# Side-chain edits at the interface between a nanobody and a DUF3805 protein

The surface covered by the nanobody consisted of one face of a helix near the target's C-terminus, together with neighbouring strands and loops and the extreme N-terminus. The target was a DUF3805 domain-containing protein from a Planctomycetaceae bacterium, and the binder was a VHH domain of 112 residues.

Target sequence: MPQTFEHAELKFLYPENWKIIEQQNDSAICQSVTLQNEGTILWSVYRYDGQMDTEELIGQAVRAIHTEYEDHEETANYQINVGDEELVGIRMFFNYLDFILCMTAVTIFKNDATYMFVIQAESREYDENEIIFQALATSLLNNA

Starting binder: EVQLVESGGGLVQAGGSLRLSCVASGIGASLDFMAWYRQPPGNERDWVATIAEGFIQYADSVKGRFTVSRDNAKNTLYLQMNSLEPEDTATYYCWDVYEQIWGQGTLVTVSS

The two are predicted to dock like this:
């Protein structure tokens, strides 16, 4: 049975064996939640009232990676599709110890709110789970 | 416990058609977000199609030939395969994305 996250304006289904590890509910600026699977996945969504500067939001995610990880990476345009809607942003690959990690940050404006999804995982686990990331975003945006 | 059972596979001539079924059963069974995959002999599983509320997507290799649909009253997911080619030979699986479970698979063999 998938679980339902529902608090304030965020509502979506997620896998039973994933855990909520961080949540921000009362910020005047944004609401957020971060999920972790049993492997290396960190999946986060941020909701901001109104239309935000998406380059700045994606830039914040990039700077957080550069602050935490030293090694150099490939950065590319990235997109995922949810129905007829396209979420656009960036994908980075970077090294940590003996692992190649993948981070993606994508945004969409819907119903007078800006959403940013930030996903980080070991690169092969990322590739194996792209469809579930799409499912989480679909569930959230259908309730938005 | 949710279970998925595929059926409808078999031997078919190139250019032919088959319809696969995936029946979901058990407490909490639903077809909210489903996918079809296939595993050609000796290869990894490849994504074929996804169906969810409000959208359907297909791999480029099957667009125009395959159609996914569902019947929520019967808890059944379908894959209609037309204009089959030998390269479509594979074991076909349905996948429940939220439950993270696979069906047992059904073998499709397309002969030239």
């Amino acid at each position: 049975m998938p679980q339902t996250f529902e608090h304030a304006e965020l509502k979506f289904l997620y896998p039973e064996n994933w855990k909520i590890i961080e949540q921000q509910n009362d910020s005047a600026i944004c609401q957020s939640v971060t999920l972790q699977n049993e492997g290396t996945i960190l999946w986060s969504v941020y909701r901001y009232d109104g239309q935000m500067d998406t380059e700045e939001l994606i830039g914040q995610a990039v700077r957080a990676i550069h602050t935490e990880y030293e090694d150099h990476e490939e950065t590319a345009n990235y997109q995922i599709n949810v129905g007829d809607e396209e979420l656009v942003g960036i994908r980075m690959f970077f090294n940590y110890l003996d692992f190649i990690l993948c981070m993606t940050a994508v945004t969409i404006f819907k119903n007078d709110a800006t959403y940013m999804f930030v996903i980080q995982a070991e690169s092969r686990e990322y590739d194996e789970n792209e469809i579930i990331f799409q499912a989480l975003a679909t569930s959230l945006l259908n309730n938005a | 416990e949710v279970q998925l059972v595929e059926s409808g596979g078999g031997l078919v001539q190139a250019g032919g058609s088959l319809r696969l079924s995936c029946v979901a059963s058990g407490i909490g069974a639903s077809l909210d977000f489903m996918a079809w995959y296939r595993q050609p002999p000796g290869n990894e599983r490849d994504w074929v199609a996804t169906i969810a509320e409000g959208f359907i997507q297909y791999a480029d290799s099957v667009k125009g030939r395959f159609t996914v649909s569902r019947d929520n009253a019967k808890n059944t997911l379908y894959l209609q395969m037309n204009s089959l080619e030998p390269e479509d030979t594979a074991t076909y699986y349905c996948w429940d994305v939220y439950e993270q479970i696979w069906g047992q698979g059904t073998l499709v063999t397309v002969s030239s």

All structures and effects on binding described here were computed by a structure prediction model, and none was measured in a laboratory. Each step edited the best design so far, called the template. Residues are numbered sequentially along each chain, not by an antibody scheme.

## Step 1: F33->Y

In CDR1, the binder's F33 lay against Q134, A135 and T138 of the target helix. Adding a hydroxyl to its ring left predicted binding essentially unchanged, and the edit was not adopted. Y33 still met A135 and T138, though no longer Q134, suggesting that the hydroxyl was accommodated without finding a useful partner.

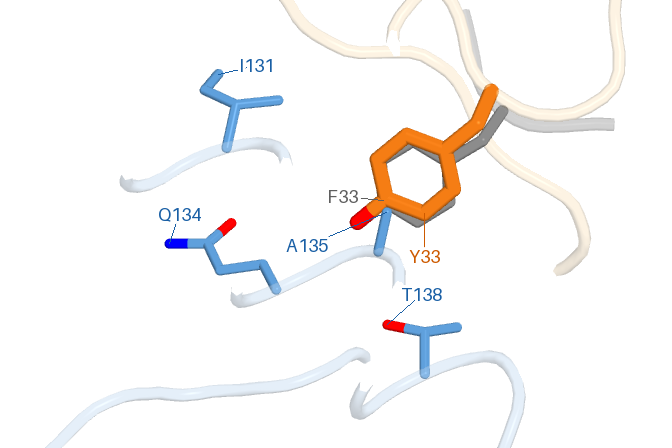
F33->Y beside target I131, Q134, A135 and T138, with the old side chain in gray, the new one in orange and target residues in blue. Dashes in these pictures mark polar contacts in a single prediction; the discussion ignores those that don't recur across predictions.

## Step 2: G54->N

G54, in CDR2, only grazed the target's G83. Its replacement by asparagine was predicted to strengthen binding and entered the template. N54 formed a hydrogen bond with target N142, so the benefit probably came from a polar link that glycine had no side chain to make.

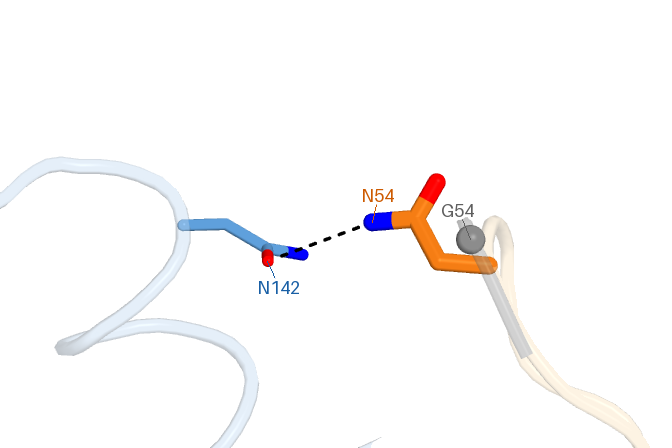
G54->N with target N142.

## Step 3: A35->S

The binder's A35, in CDR1, had no consistent contact with the target. With serine there, the predicted effect was strongly negative, and alanine was retained. The variant could not be placed reliably on the target. Contacts do not explain this result, although the hydroxyl may have disturbed the nanobody's own packing.

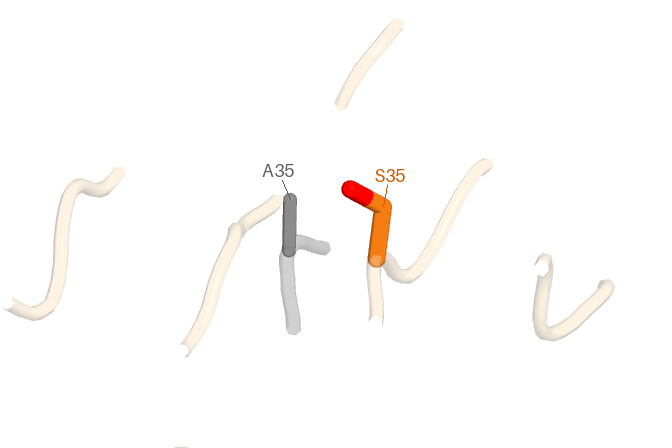
A35->S, with no target residue near enough to be drawn.

## Step 4: Q57->K + E99->D

Q57 in CDR2 was hydrogen-bonded to target Q134, while E99 in CDR3 bonded to the backbone of target M1 and rested against M1 and P2. Together the edits were predicted to weaken binding greatly, and both were discarded. No dependable binding mode emerged. Either hydrogen bond might have been disrupted, but the two effects could not be separated.

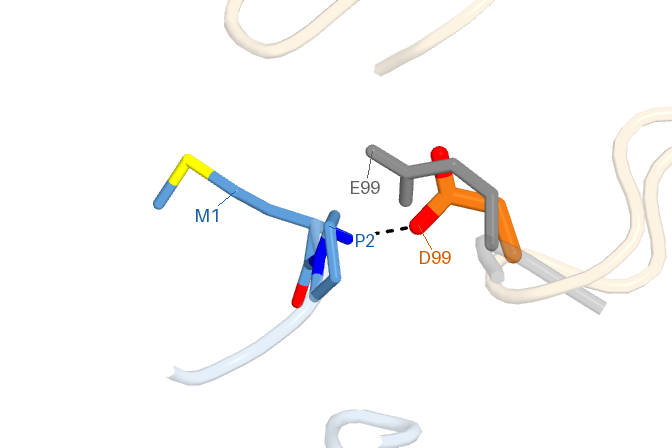
E99->D beside target M1 and P2.

## Step 5: Y98->F

Y98 in CDR3 sat among the target's P2, L13, A135 and S139 and formed a hydrogen bond to the A135 backbone. Removing its hydroxyl had a positive predicted effect, and F98 joined the template.

The new ring touched target P2, L13, Y14, P15, A135 and L136. It apparently settled more fully into this largely hydrophobic pocket, outweighing the lost bond. Other contacts shifted too: binder F33 exchanged target Q134 for S139, binder A52 reached target T138, and binder F55 left target V82. The hydrogen bond to target N142 passed from the binder's N54 to its E53.

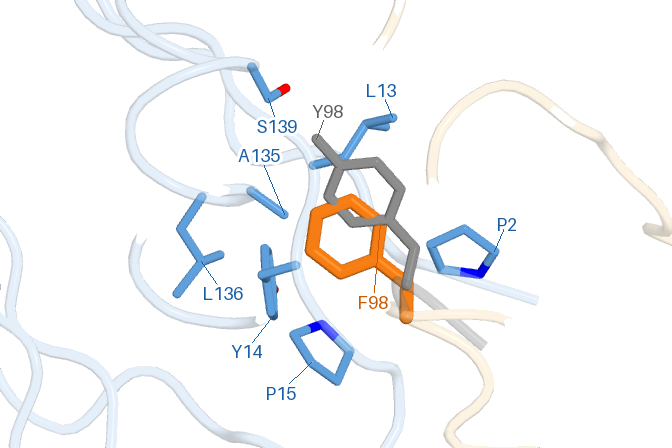
Y98->F among target P2, L13, Y14, P15, A135, L136 and S139.

## Step 6: F33->W + F55->Y

The binder's F33 now covered target L13, A135, T138 and S139, and its F55, in CDR2, leaned on target G83 and D84. Enlarging both side chains was predicted to weaken binding, so the template stood.

W33 kept only A135 and T138, while Y55 touched G83 and T138. Binder A52 and E53 lost their packing against target T138 and N142, respectively, although binder N54 regained its bond to N142. The bulky indole may have shifted the binder on the helix, but neither edit was tested alone.

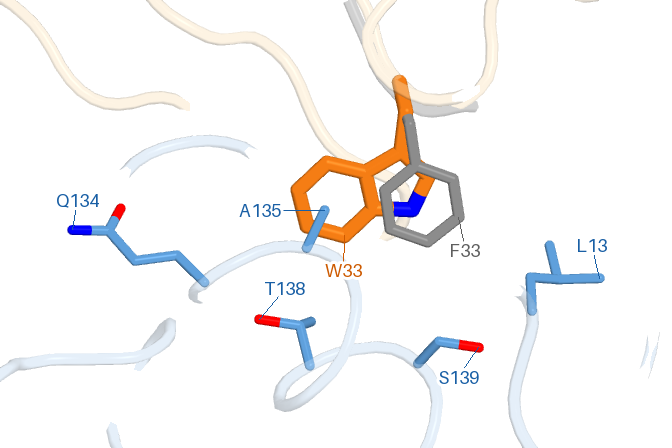
F33->W against target L13, Q134, A135, T138 and S139.

## Step 7: F55->Y + E99->D

This step paired a hydroxyl on F55, beside target G83 and D84, with a shortening of E99, which touched target M1 and bonded to its backbone. The predicted effect was positive, and both edits were carried forward.

Y55 kept the same neighbours, and D99 preserved the hydrogen bond with less packing on M1. These contacts hardly explain the gain, though a shorter acid might hold that bond at a lower cost in flexibility. Both edits had appeared in unfavourable pairs, which cast suspicion on their earlier partners, K57 and W33, without proving either responsible.

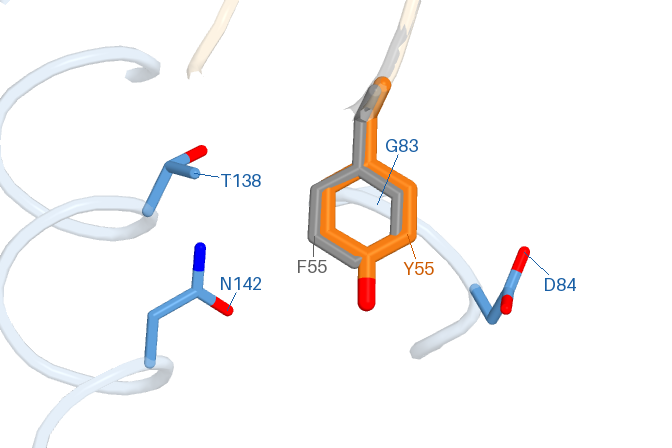
F55->Y near target G83, D84, T138 and N142.

## Step 8: D99->F

The binder's D99 engaged the target through its hydrogen bond to the M1 backbone. Phenylalanine in its place was predicted to weaken binding sharply and was rejected. F99 lay against target M1 and P2 without the bond, and binder V97 lost contact with target I131. Nonpolar packing seemed a poor substitute for the polar link, and the ring may also have displaced CDR3.

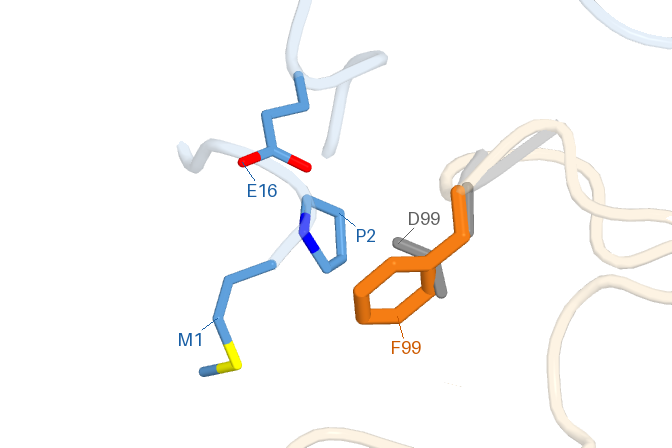
D99->F beside target M1, P2 and E16.

## Step 9: F33->Y + Y55->N

F33 rested on target L13, A135, T138 and S139, and Y55 on target G83 and D84. The combined edits were predicted to strengthen binding, and this variant became the template.

Y33 retained all the neighbours of F33, whereas N55 touched only G83, so no new contact accounted for the improvement. Since F33->Y had been neutral in step 1, a smaller polar residue may simply have suited the target loop. That earlier template was different, however, and the credit belongs to the pair.

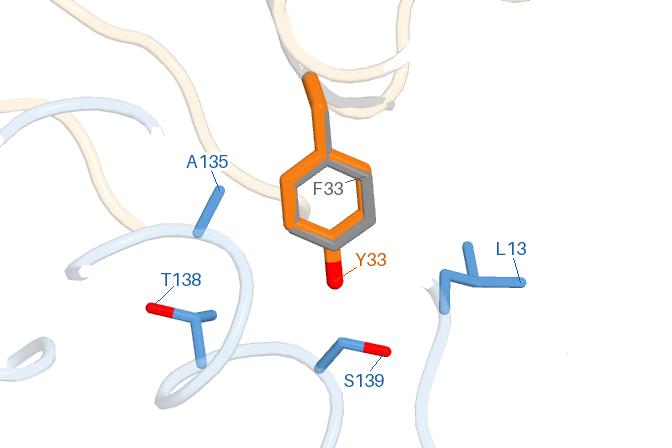
F33->Y against target L13, A135, T138 and S139.

## Step 10: F98->E

The binder's F98 occupied the pocket formed by target P2, L13, Y14, P15, A135 and L136. Glutamate had a large negative predicted effect and was not kept. The model found no convincing arrangement of the complex, plausibly because the edit removed the ring and required a charge to be buried among nonpolar groups.

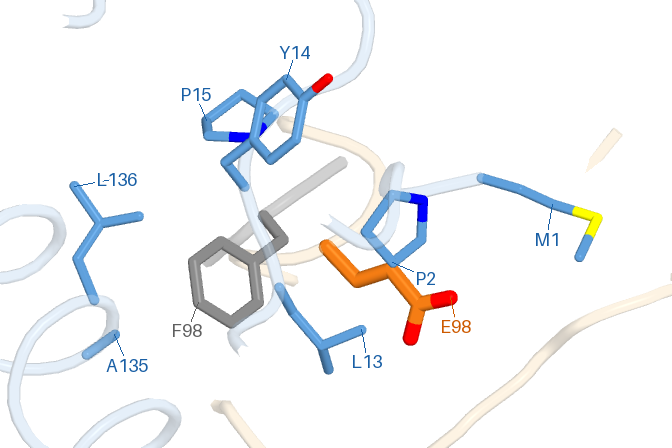
F98->E, with the variant overlaid on the earlier design's pose, among target M1, P2, L13, Y14, P15, A135 and L136.

## Step 11: F98->L + D99->L

Leucine replaced both F98, in the same pocket, and D99, which touched and hydrogen-bonded to target M1. Predicted binding became much weaker, and the template was left as it was.

L98 reached target P2, L13 and P15 but not Y14, A135 or L136. L99 met target M1 and P2 without a hydrogen bond. An underfilled pocket and the missing polar link could each have contributed.

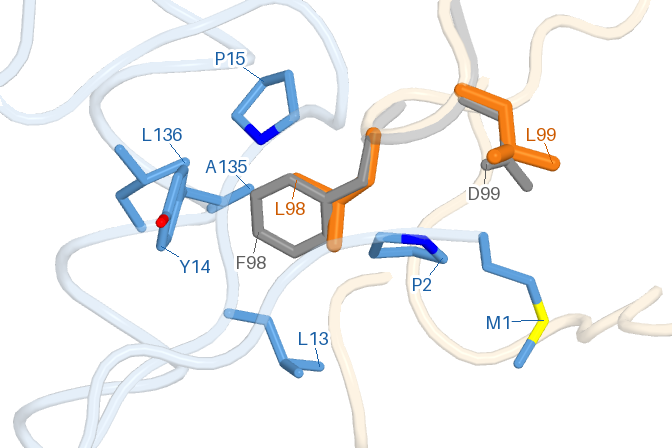
F98->L + D99->L with target M1, P2, L13, Y14, P15, A135 and L136.

## Step 12: D99->W

Here D99, the binder's link to the backbone of target M1, became tryptophan. The predicted effect was strongly negative, and aspartate stayed. Like phenylalanine, W99 contacted target M1 and P2 but made no hydrogen bond, and binder V97 again parted from target I131. The recurrence suggested that a large ring here disturbed the neighbouring part of CDR3.

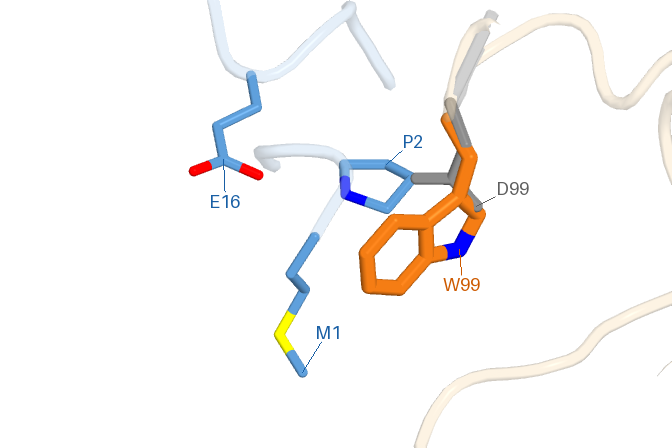
D99->W beside target M1, P2 and E16.

## Step 13: G28->F

G28, in CDR1, made only marginal contact with target M1. Introducing phenylalanine was predicted to weaken binding, and the edit was dropped. F28 did pack against M1, so the contacts alone do not explain the loss. Glycine may have allowed a loop conformation less accessible to other residues.

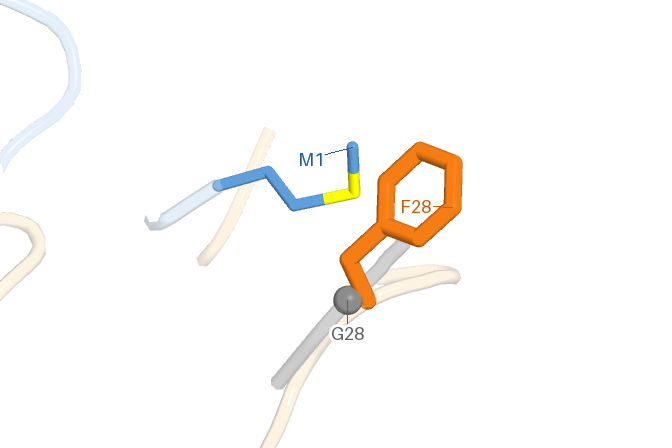
G28->F next to target M1.

## Step 14: G28->V + Y33->L

Both edits lay in CDR1, where G28 brushed target M1 and Y33 spanned target L13, A135, T138 and S139. The pair was predicted to weaken binding severely, and neither edit was retained. The binder's placement became too uncertain to assign contacts. A stiffer loop, the loss of a flat ring against the helix, or both might have been responsible.

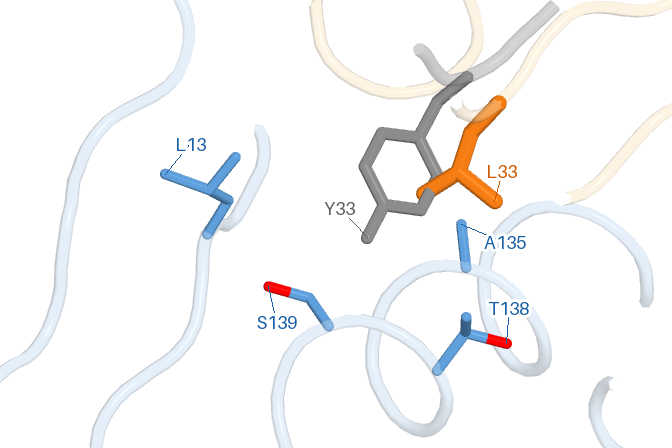
Y33->L with target L13, A135, T138 and S139.

## Step 15: D99->L

D99, hydrogen-bonded to target M1, was now changed to leucine on its own. The predicted effect was negative, leaving the template unchanged. L99 touched target M1 and P2 without the bond, and binder W95 lost contact with target I131, again pointing to the value of the polar link. The decline was smaller than in step 11, on the same template, implying that F98->L had carried a cost of its own.

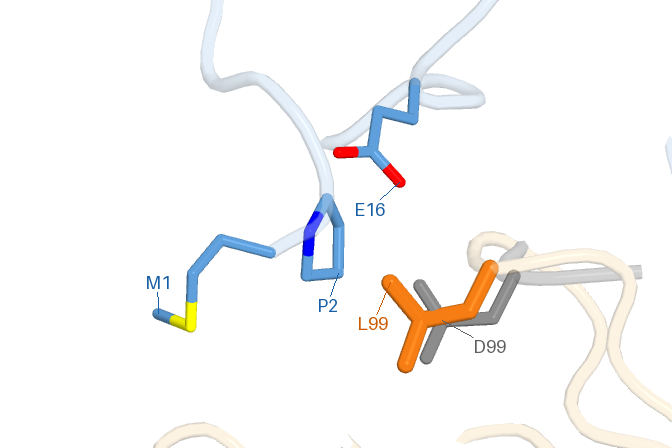
D99->L beside target M1, P2 and E16.

## Step 16: Y33->L + E53->Y

Y33 lay across target L13, A135, T138 and S139, while E53 in CDR2 touched and hydrogen-bonded to target N142. Predicted binding weakened greatly, and the variant was set aside. No well-defined complex was obtained. Both variants containing L33 had behaved this way, consistent with a need for an aromatic ring, although losing the bond from E53 could also have mattered.

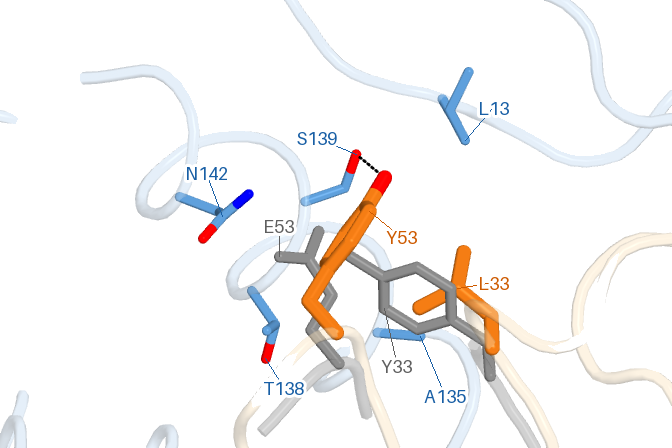
Y33->L + E53->Y with target L13, A135, T138, S139 and N142.

## Step 17: N55->F + D99->E

These edits restored the starting residues at N55, which touched target G83, and D99, which bonded to target M1. The reversion was predicted to weaken binding and was not adopted.

F55 touched only G83, gaining no partner for its extra bulk. E99 kept the backbone bond and packing at M1 but brought its carboxylate close to target E16. Repulsion between these acids offered a plausible reason to prefer aspartate, though the accompanying edit prevented a firm attribution.

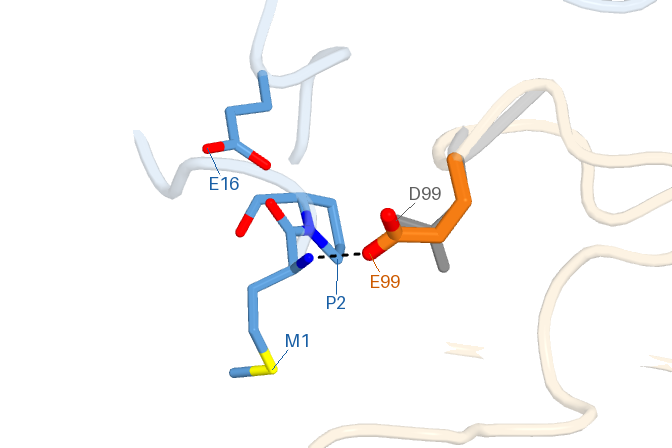
D99->E beside target M1, P2 and E16.

## The retained edits: F33->Y + G54->N + F55->N + Y98->F + E99->D

The best design overall was the template established in step 9. It was predicted to bind far more strongly than the starting nanobody, and its interface was modelled with confidence.

Final binder: EVQLVESGGGLVQAGGSLRLSCVASGIGASLDYMAWYRQPPGNERDWVATIAENNIQYADSVKGRFTVSRDNAKNTLYLQMNSLEPEDTATYYCWDVFDQIWGQGTLVTVSS

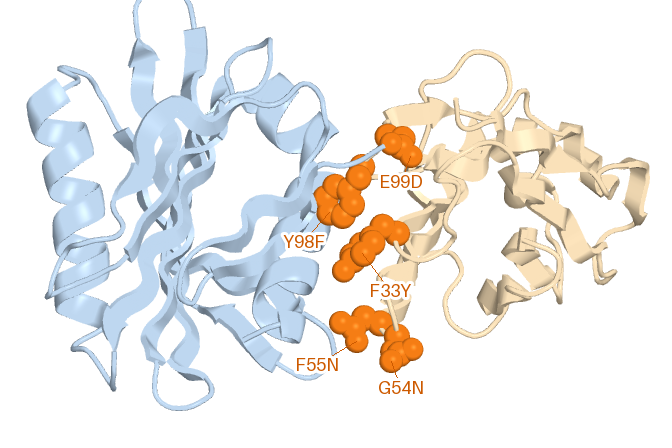
The final complex, with the target in pale blue, the binder in pale orange and the side chains that differ from the start as orange spheres.

## What the predictions favoured against this target

The clearest predicted preferences lay in CDR3. At binder position 98, phenylalanine suited the hydrophobic pocket between the target's N-terminal segment and helix better than tyrosine, leucine or glutamate. Position 99 favoured a short acid, apparently able to bond to the target's M1 backbone while staying clear of its E16. Around these, binder W95 and V97 covered target I131 and I132, framework W47 also met I131, and binder Q100 touched I132 and hydrogen-bonded to target N17. These supporting positions were never varied.

Along the helix, the predictions favoured tyrosine or phenylalanine at binder position 33, although tryptophan and leucine were tried only in pairs. In CDR2 they favoured a polar partner for target N142, supplied in the final design by E53, with A52 against target T138. Asparagine was preferred to glycine at binder position 54, and the best design also carried asparagine at position 55, beside target G83.

The predictions argued against a charge at binder position 98, large hydrophobic residues at 99, bulk in place of G28 and serine in place of A35. Added nonpolar contact with the target's N-terminus never improved predicted binding in these steps, whereas fuller packing of the adjacent pocket did.